User: How can a nanobody cover a site that mixes exposed strand backbone, greasy side chains and charges of both signs? The target is a peptidase inhibitor family I36 protein from Streptomyces.

Target: MRVQLATLGSAAALVLALGTASAQPASAAPAAGWDRCPNGYFCIFDGVDGNGTIAWFRSGSPDLRGQSMDNRTSSYWNRNGDQWALYDGYNYGSGCFTVHSGARANLPSRFPSLDNVFSSLQKGGCG

Starting nanobody: QVQLVETGGGLVQAGGSLRLSCVASGGTDSIYSIGWFRQAPGKERDFVAGIEWYDGNTYYQDSVKGRFTISRDNAKNTVYLQMNSLKPEDTAVYYCKADVYVDYRRYRFRDVWGRGTLVTVSS

A model of the two together, with the target as the first chain:
Amino acid sequence: MRVQLATLGSAAALVLALGTASAQPASAAPAAGWDRCPNGYFCIFDGVDGNGTIAWFRSGSPDLRGQSMDNRTSSYWNRNGDQWALYDGYNYGSGCFTVHSGARANLPSRFPSLDNVFSSLQKGGCG
Amino acid sequence: QVQLVETGGGLVQAGGSLRLSCVASGGTDSIYSIGWFRQAPGKERDFVAGIEWYDGNTYYQDSVKGRFTISRDNAKNTVYLQMNSLKPEDTAVYYCKADVYVDYRRYRFRDVWGRGTLVTVSS
């Protein structure tokens, strides 16, 4: 329970002396583009050119609903040192697409049938 | 049935060079890309370099950039790995792997591996 006890108190500590929490200015750093992908990670984005919602991984996800990215990937960048496999189904199921280390692409233009279809991904090949 | 055969491994002194070849046969129209991987004793298999079969885009593990070059000669169905400035840490069995279409229109793949070729770099 927060109590801003004013004051009726006994103390001379006036509420104004409290360093009232000023609204912190929002940090206005641009929240777009490929550079949001951290080095060493595999990154997916729901927009092209690294825009939109981002998620990043070091090992993978059996279910991209956990990152709010299920069927939403429209670009990727593999900044991890390994190959990665991207799957149509949950739990590494259904069709599989391989991404080389360092590869970056916009799905609608480069691989149109893969836009917005991935539901899981992990480090490694398609087997 | 895509098949891959690696050649060119051997013993070389540190600082030396080797050129590996990966010759593909049997349905090479179904290859999307070829990669080189290596496995040192007791370690997991690591990516080294990759090349897209038709588009020619290349990819490299950071530890080999500037020393290794992947290239292709599609007339010979062959992918090369030129390895320069070799270090003892490059000692491994080198494998080539193809990403082979199982569904060309949907960009779906399976792996096909070669048997590997041993590279030993002595100090």
């Amino acid at each position: 329970m927060r109590v801003q006890l004013a004051t009726l108190g006994s103390a001379a500590a006036l509420v104004l002396a409290l360093g009232t929490a000023s609204a912190q200015p929002a940090s206005a750093a641009p929240a777009a583009g490929w550079d949001r992908c951290p080095n060493g990670y595999f990154c997916i984005f729901d927009g092209v050119d690294g825009n939109g919602t981002i998620a990043w991984f070091r090992s993978g996800s059996p279910d991209l609903r956990g990152q709010s990215m299920d069927n939403r990937t429209s670009s990727y960048w593999n900044r991890n040192g390994d190959q990665w496999a991207l799957y149509d189904g949950y739990n590494y199921g259904s069709g599989c697409f391989t991404v080389h280390s360092g590869a970056r692409a916009n799905l609608p233009s480069r691989f149109p049938s893969l836009d917005n279809v991935f539901s899981s991904l992990q480090k490694g090949g398609c087997g | 049935q895509v098949q891959l055969v690696e050649t060119g491994g051997g013993l070389v002194q540190a600082g030396g060079s080797l050129r590996l070849s990966c010759v593909a046969s049997g349905g090479t129209d179904s290859i999307y890309s070829i990669g080189w991987f290596r496995q040192a004793p007791g370690k997991e298999r690591d990516f080294v370099a990759g090349i897209e079969w038709y588009d020619g885009n290349t990819y490299y593990q950071d530890s080999v950039k500037g020393r290794f070059t992947i290239s292709r000669d599609n007339a010979k169905n062959t992918v090369y790995l030129q390895m320069n400035s070799l270090k003892p840490e490059d000692t491994a069995v080198y494998y080539c792997k193809a990403d082979v279409y199982v569904d060309y229109r949907r960009y779906r793949f399976r792996d096909v591996w070669g048997r590997g070729t041993l590279v030993t770099v002595s100090s």

Reply: It has to bury the nonpolar surface while finding partners for the polar groups it shields from water. All structures here are computed, and the effect of each sequence change is inferred from the modelled interface, not measured. Numbering runs sequentially along each chain, without an antibody scheme.

User: The first step makes Y32→K/R106→Y/Y107→R in the binder's CDR1 and CDR3. What happens?

Reply: Predicted affinity decreases sharply, and no reliable pose emerges. Binder Y107 lies against target F97, F111 and L114, a nonpolar patch that probably suits arginine poorly. Tyrosine also cannot keep R106's salt bridge to target D88. Y32 only grazes the target, but the three effects cannot be separated.

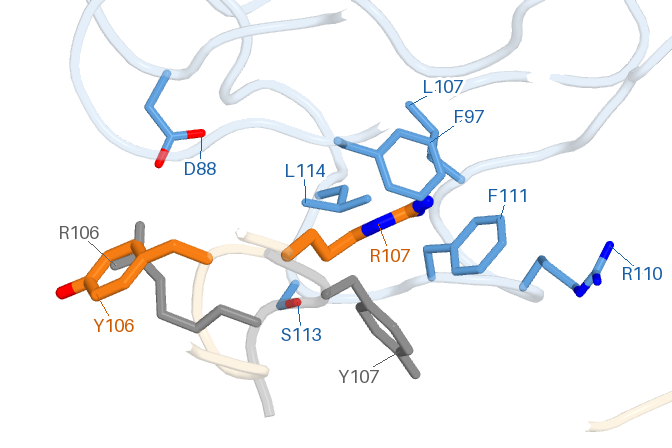
Y107→R and R106→Y overlaid on the earlier pose near target D88, F97, F111 and L114, with old side chains gray, new ones orange and target residues blue. The close-ups each come from a single predicted structure, whose polar contacts are dashed; the text counts only contacts that most of the models share.

User: What about E52→R/Y59→M in CDR2, with F109→L in CDR3?

Reply: The predicted effect is strongly negative, and the binder has no dependable placement. E52 pairs with target R110, so reversing its charge may cause repulsion. The step also removes the rings that Y59 rests on target H100 and A103, and F109 on F97 and T98.

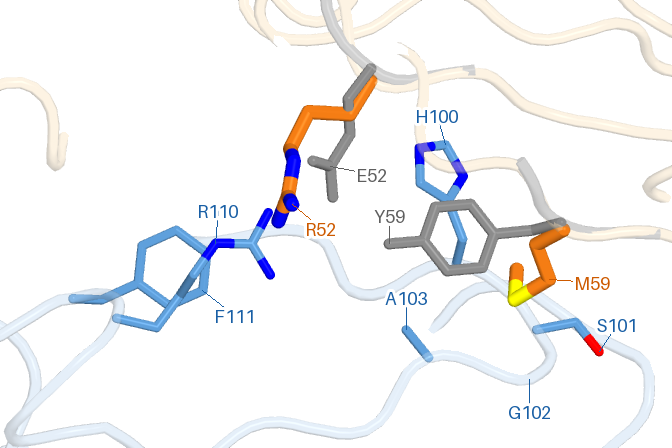
Y59→M and E52→R overlaid on the earlier pose, beside target H100, A103 and R110.

User: And Y59→Q/Y107→V?

Reply: Predicted affinity decreases steeply, leaving the pose uncertain. Both tyrosines offer broad faces to the target. Valine is hydrophobic but may be too short to span F97, F111 and L114, while glutamine is a narrower cover for H100 and A103.

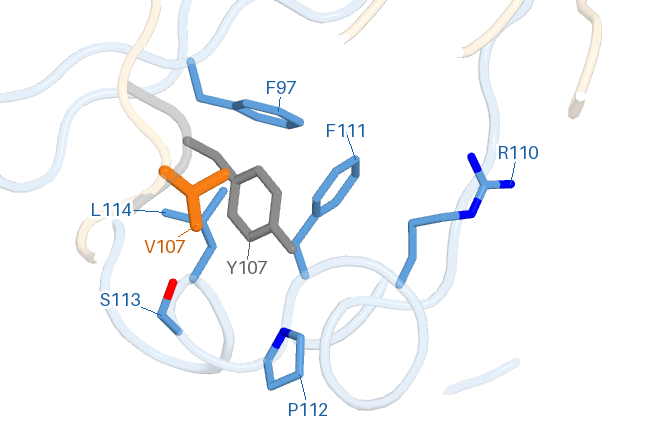
Y107→V beside target F97, F111 and L114.

User: How does K97→Y/D111→Y fare, at the two ends of CDR3?

Reply: Its predicted effect is heavily negative, with no convincing complex. K97 hydrogen-bonds to target Q83, and D111 to the backbone of G127, the target's C-terminal residue. Bulky rings may not fit these polar contacts. The starting design remains the incumbent.

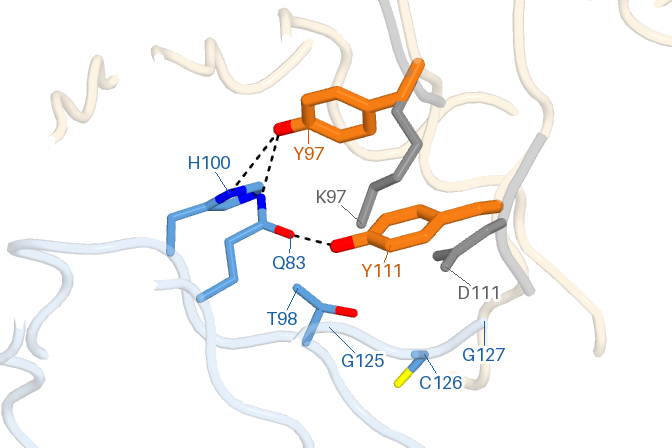
D111→Y and K97→Y near target Q83, C126 and G127.

User: Next is G50→L in CDR2, with R108→Y/F109→L in CDR3.

Reply: Predicted affinity increases, and this becomes the incumbent. L50 packs against target H100, which glycine hardly reaches. Y108 trades arginine's salt bridge with target D88 for a hydrogen bond and still touches G95. L109 keeps the backbone hydrogen bond to target C96 and the packing on F97 and T98, so that position can do without a ring.

Elsewhere, binder Y32 gains contact with F97, and Y107 with P112. Fuller packing may explain the gain, though no single substitution can take the credit.

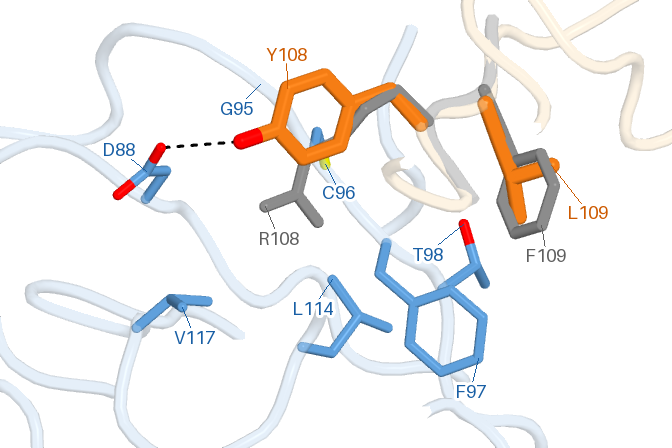
R108→Y and F109→L beside target D88, G95, C96, F97 and T98.

User: On that incumbent, what does D55→H/D111→N do?

Reply: The predicted effect is negative and large, and the pose becomes unreliable. D55, in CDR2, forms a salt bridge with target R110 that histidine cannot reproduce. Asparagine keeps the shape of D111 but changes its charge and hydrogen-bonding pattern beside target G127. Either change could matter.

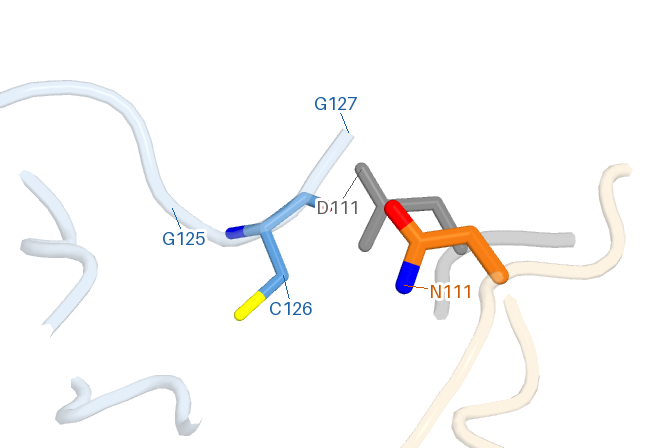
D111→N beside target G125, C126 and G127.

User: What about N57→H in CDR2, with D99→G/R105→Y in CDR3?

Reply: Predicted affinity decreases greatly, without a trustworthy pose. The contacts explain little: N57 and D99 only brush the target, and R105 bonds to target S113 through its backbone. Glycine might loosen CDR3, but that is conjecture.

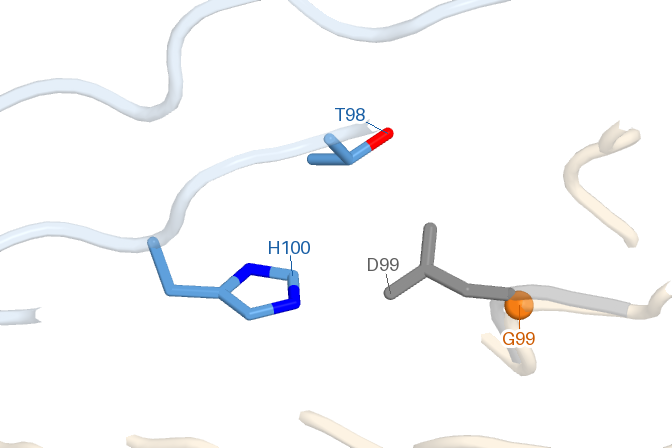
D99→G overlaid on the earlier pose, near target T98 and H100.

User: And S33→T/Y59→T/Y107→E, one in each CDR?

Reply: This has a strongly negative predicted effect and yields no settled binding mode. Glutamate would bring a charge into the pocket of target F97, F111, P112 and L114, where shedding water is probably costly. Y59 also gives up the ring that covers target G102 and A103, while S33 has little contact to lose.

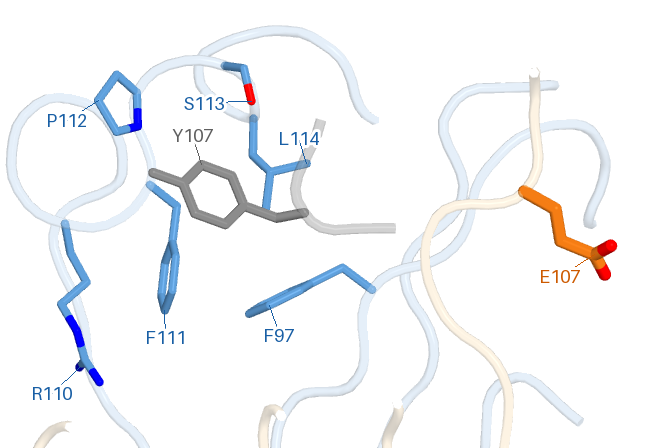
Y107→E overlaid on the earlier pose, among target F97, F111, P112 and L114.

User: How about D55→N/Y107→F/Y108→E?

Reply: Predicted affinity decreases by a wide margin, and the placement is again uncertain. Y107→F removes only a hydroxyl, but N55 lacks the charge that pairs with target R110. E108 would also put an acid beside target D88, where tyrosine makes a hydrogen bond. Both charge changes are plausible causes.

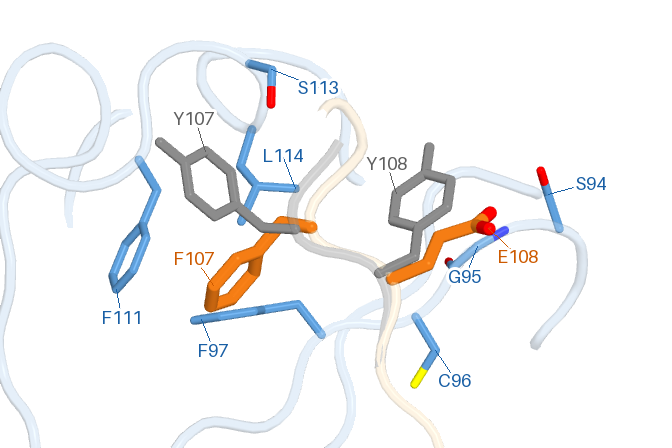
Y107→F and Y108→E overlaid on the earlier pose, near target G95, F97, F111 and L114.

User: What if the step stays within CDR3, with Y107→R/Y108→D?

Reply: The predicted effect is severely negative, and no credible pose results. Two rings give way to charges that seem mismatched: arginine at the hydrophobic patch around target F97, and aspartate near the like-charged D88.

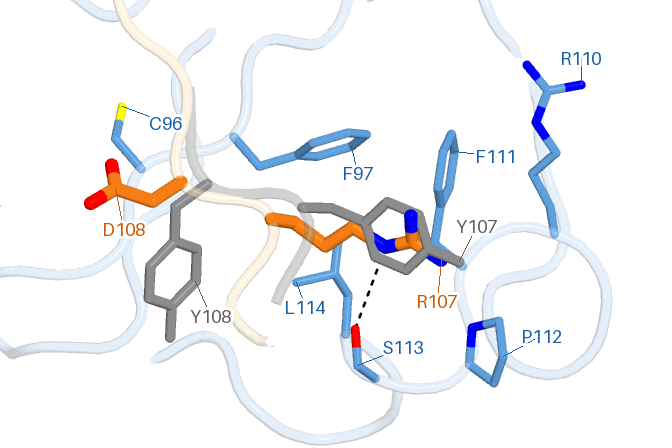
Y107→R and Y108→D near target C96, F97, F111 and L114.

User: What follows from L50→G/Y108→S?

Reply: A large decrease in predicted affinity, with no well-defined complex. Glycine gives up the packing on target H100, and serine is probably too short to reach D88 or cover G95. The starting design holds a pose with G50, which casts suspicion on S108, although the backgrounds differ.

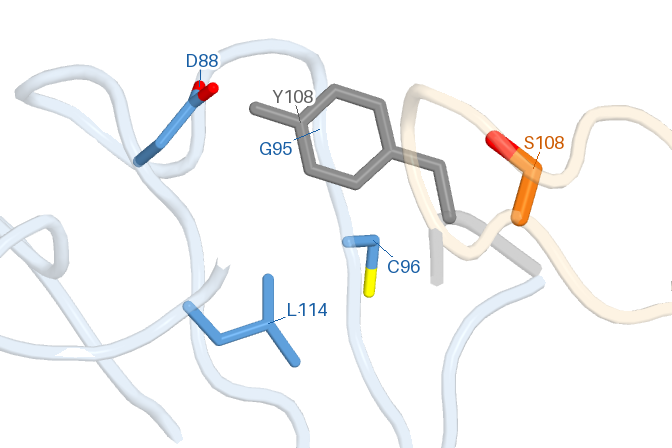
Y108→S beside target D88, G95 and L114.

User: And S33→G/L50→V, in CDR1 and CDR2?

Reply: The predicted effect is positive, making this the new incumbent. V50 still packs on target H100, while G33 loses serine's faint touch there. Binder E52 leaves its salt bridge with target R110 to pack against H100 and hydrogen-bond to it, and Y59 gains contact with S101. The two smaller residues may make room for a better fit around the histidine.

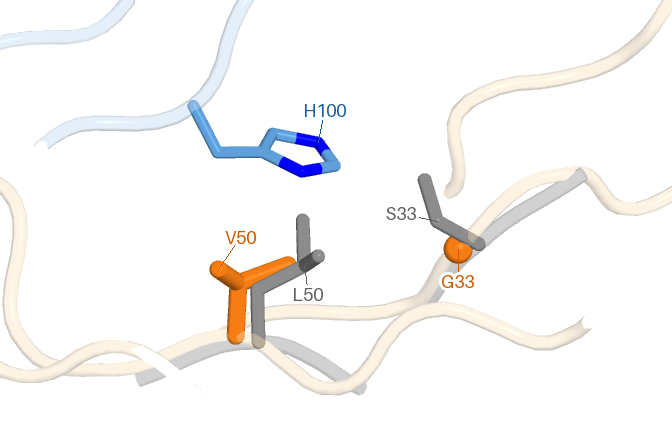
L50→V and S33→G around target H100.

User: From there, what does D55→W/Y59→F/Y107→F do?

Reply: Predicted affinity decreases sharply, although a pose survives. W55 packs on target R110 but forfeits the salt bridge. F59 keeps its contacts from H100 through A103, while F107 retains F97, F111 and L114 but loses P112. The missing ion pair is a likely contributor, though the two lost hydroxyls may matter too.

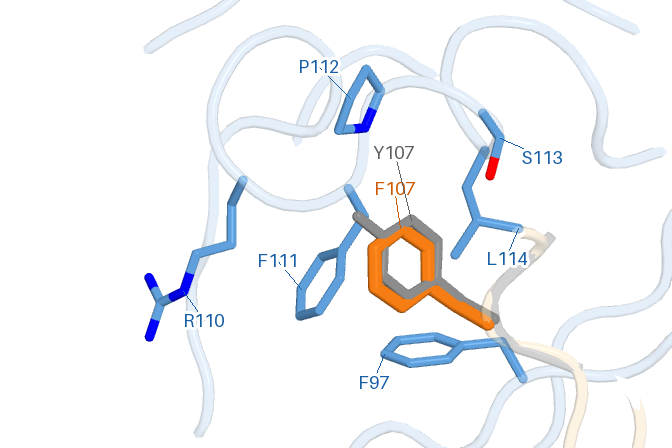
Y107→F beside target F97, F111, P112 and L114.

User: What about D55→E/Y108→R?

Reply: The predicted effect is negative, though not drastic. E55 keeps the salt bridge to target R110. R108 forms one with D88 and still touches G95, but lacks tyrosine's packing on D88 and L114. Binder E52 also loses its hold on H100. The added ion pair apparently does not make up for the lost contacts.

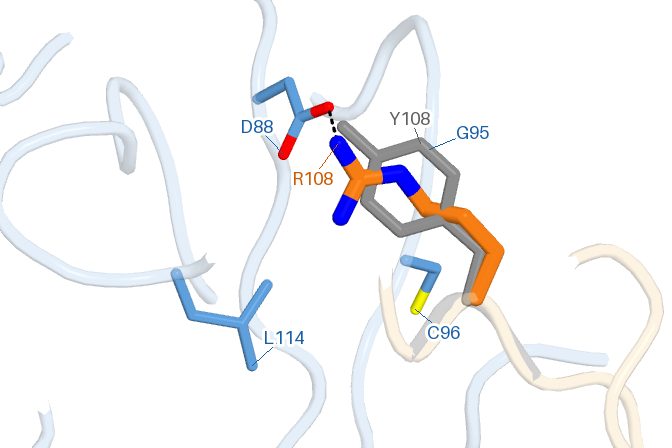
Y108→R beside target D88, G95 and L114.

User: And Y32→N/D111→E?

Reply: Predicted affinity decreases substantially. In the incumbent, Y32 packs on target F97, H100 and F111, whereas asparagine makes no lasting contact. E111 reaches target Q83 and keeps its backbone bond to G127, but drops the other hydrogen bond to that residue. Binder E52 also loses its hydrogen bond to H100. Removing the ring may be the larger cost, but it is not tested alone.

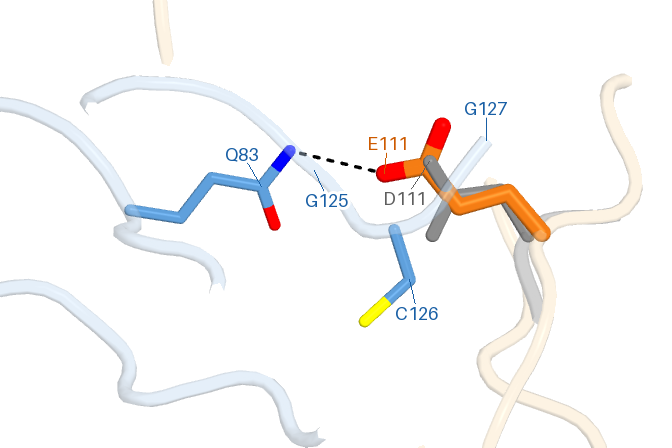
D111→E near target Q83, G125 and G127.

User: Which design comes out best, and what does this target want?

Reply: The incumbent carrying S33→G/G50→V/R108→Y/F109→L is best. Its modelled interface is confident, and its predicted affinity is far above the start's.

Final nanobody: QVQLVETGGGLVQAGGSLRLSCVASGGTDSIYGIGWFRQAPGKERDFVAVIEWYDGNTYYQDSVKGRFTISRDNAKNTVYLQMNSLKPEDTAVYYCKADVYVDYRRYYLRDVWGRGTLVTVSS

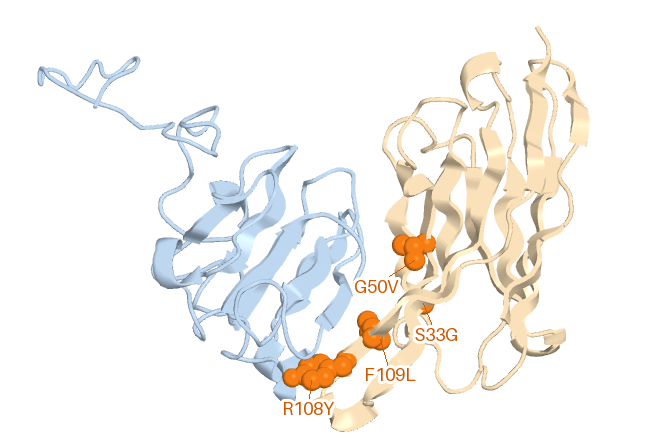
The whole final complex, with the target pale blue, the binder pale orange and side chains that differ from the start as orange spheres.

The predictions favor tyrosines at binder positions 32 and 107, covering the hydrophobic patch around target F97 and F111, and at 108, which both bonds to D88 and packs on L114. Leucine suffices at 109, whose backbone pairs with target C96. Around target H100, they favor small G33 and V50, hydrogen bonds from E52 and D99, and the ring of Y59.

The favored polar anchors are binder D55 with target R110, R106 with D88, K97 with Q83, and D111 with the backbone of G127. Since every step combines substitutions, these preferences remain inferences. The predictions argue against charged or short side chains at 107, acids or serine at 108, removing the acid at 55, and stripping the rings from 32 and 59.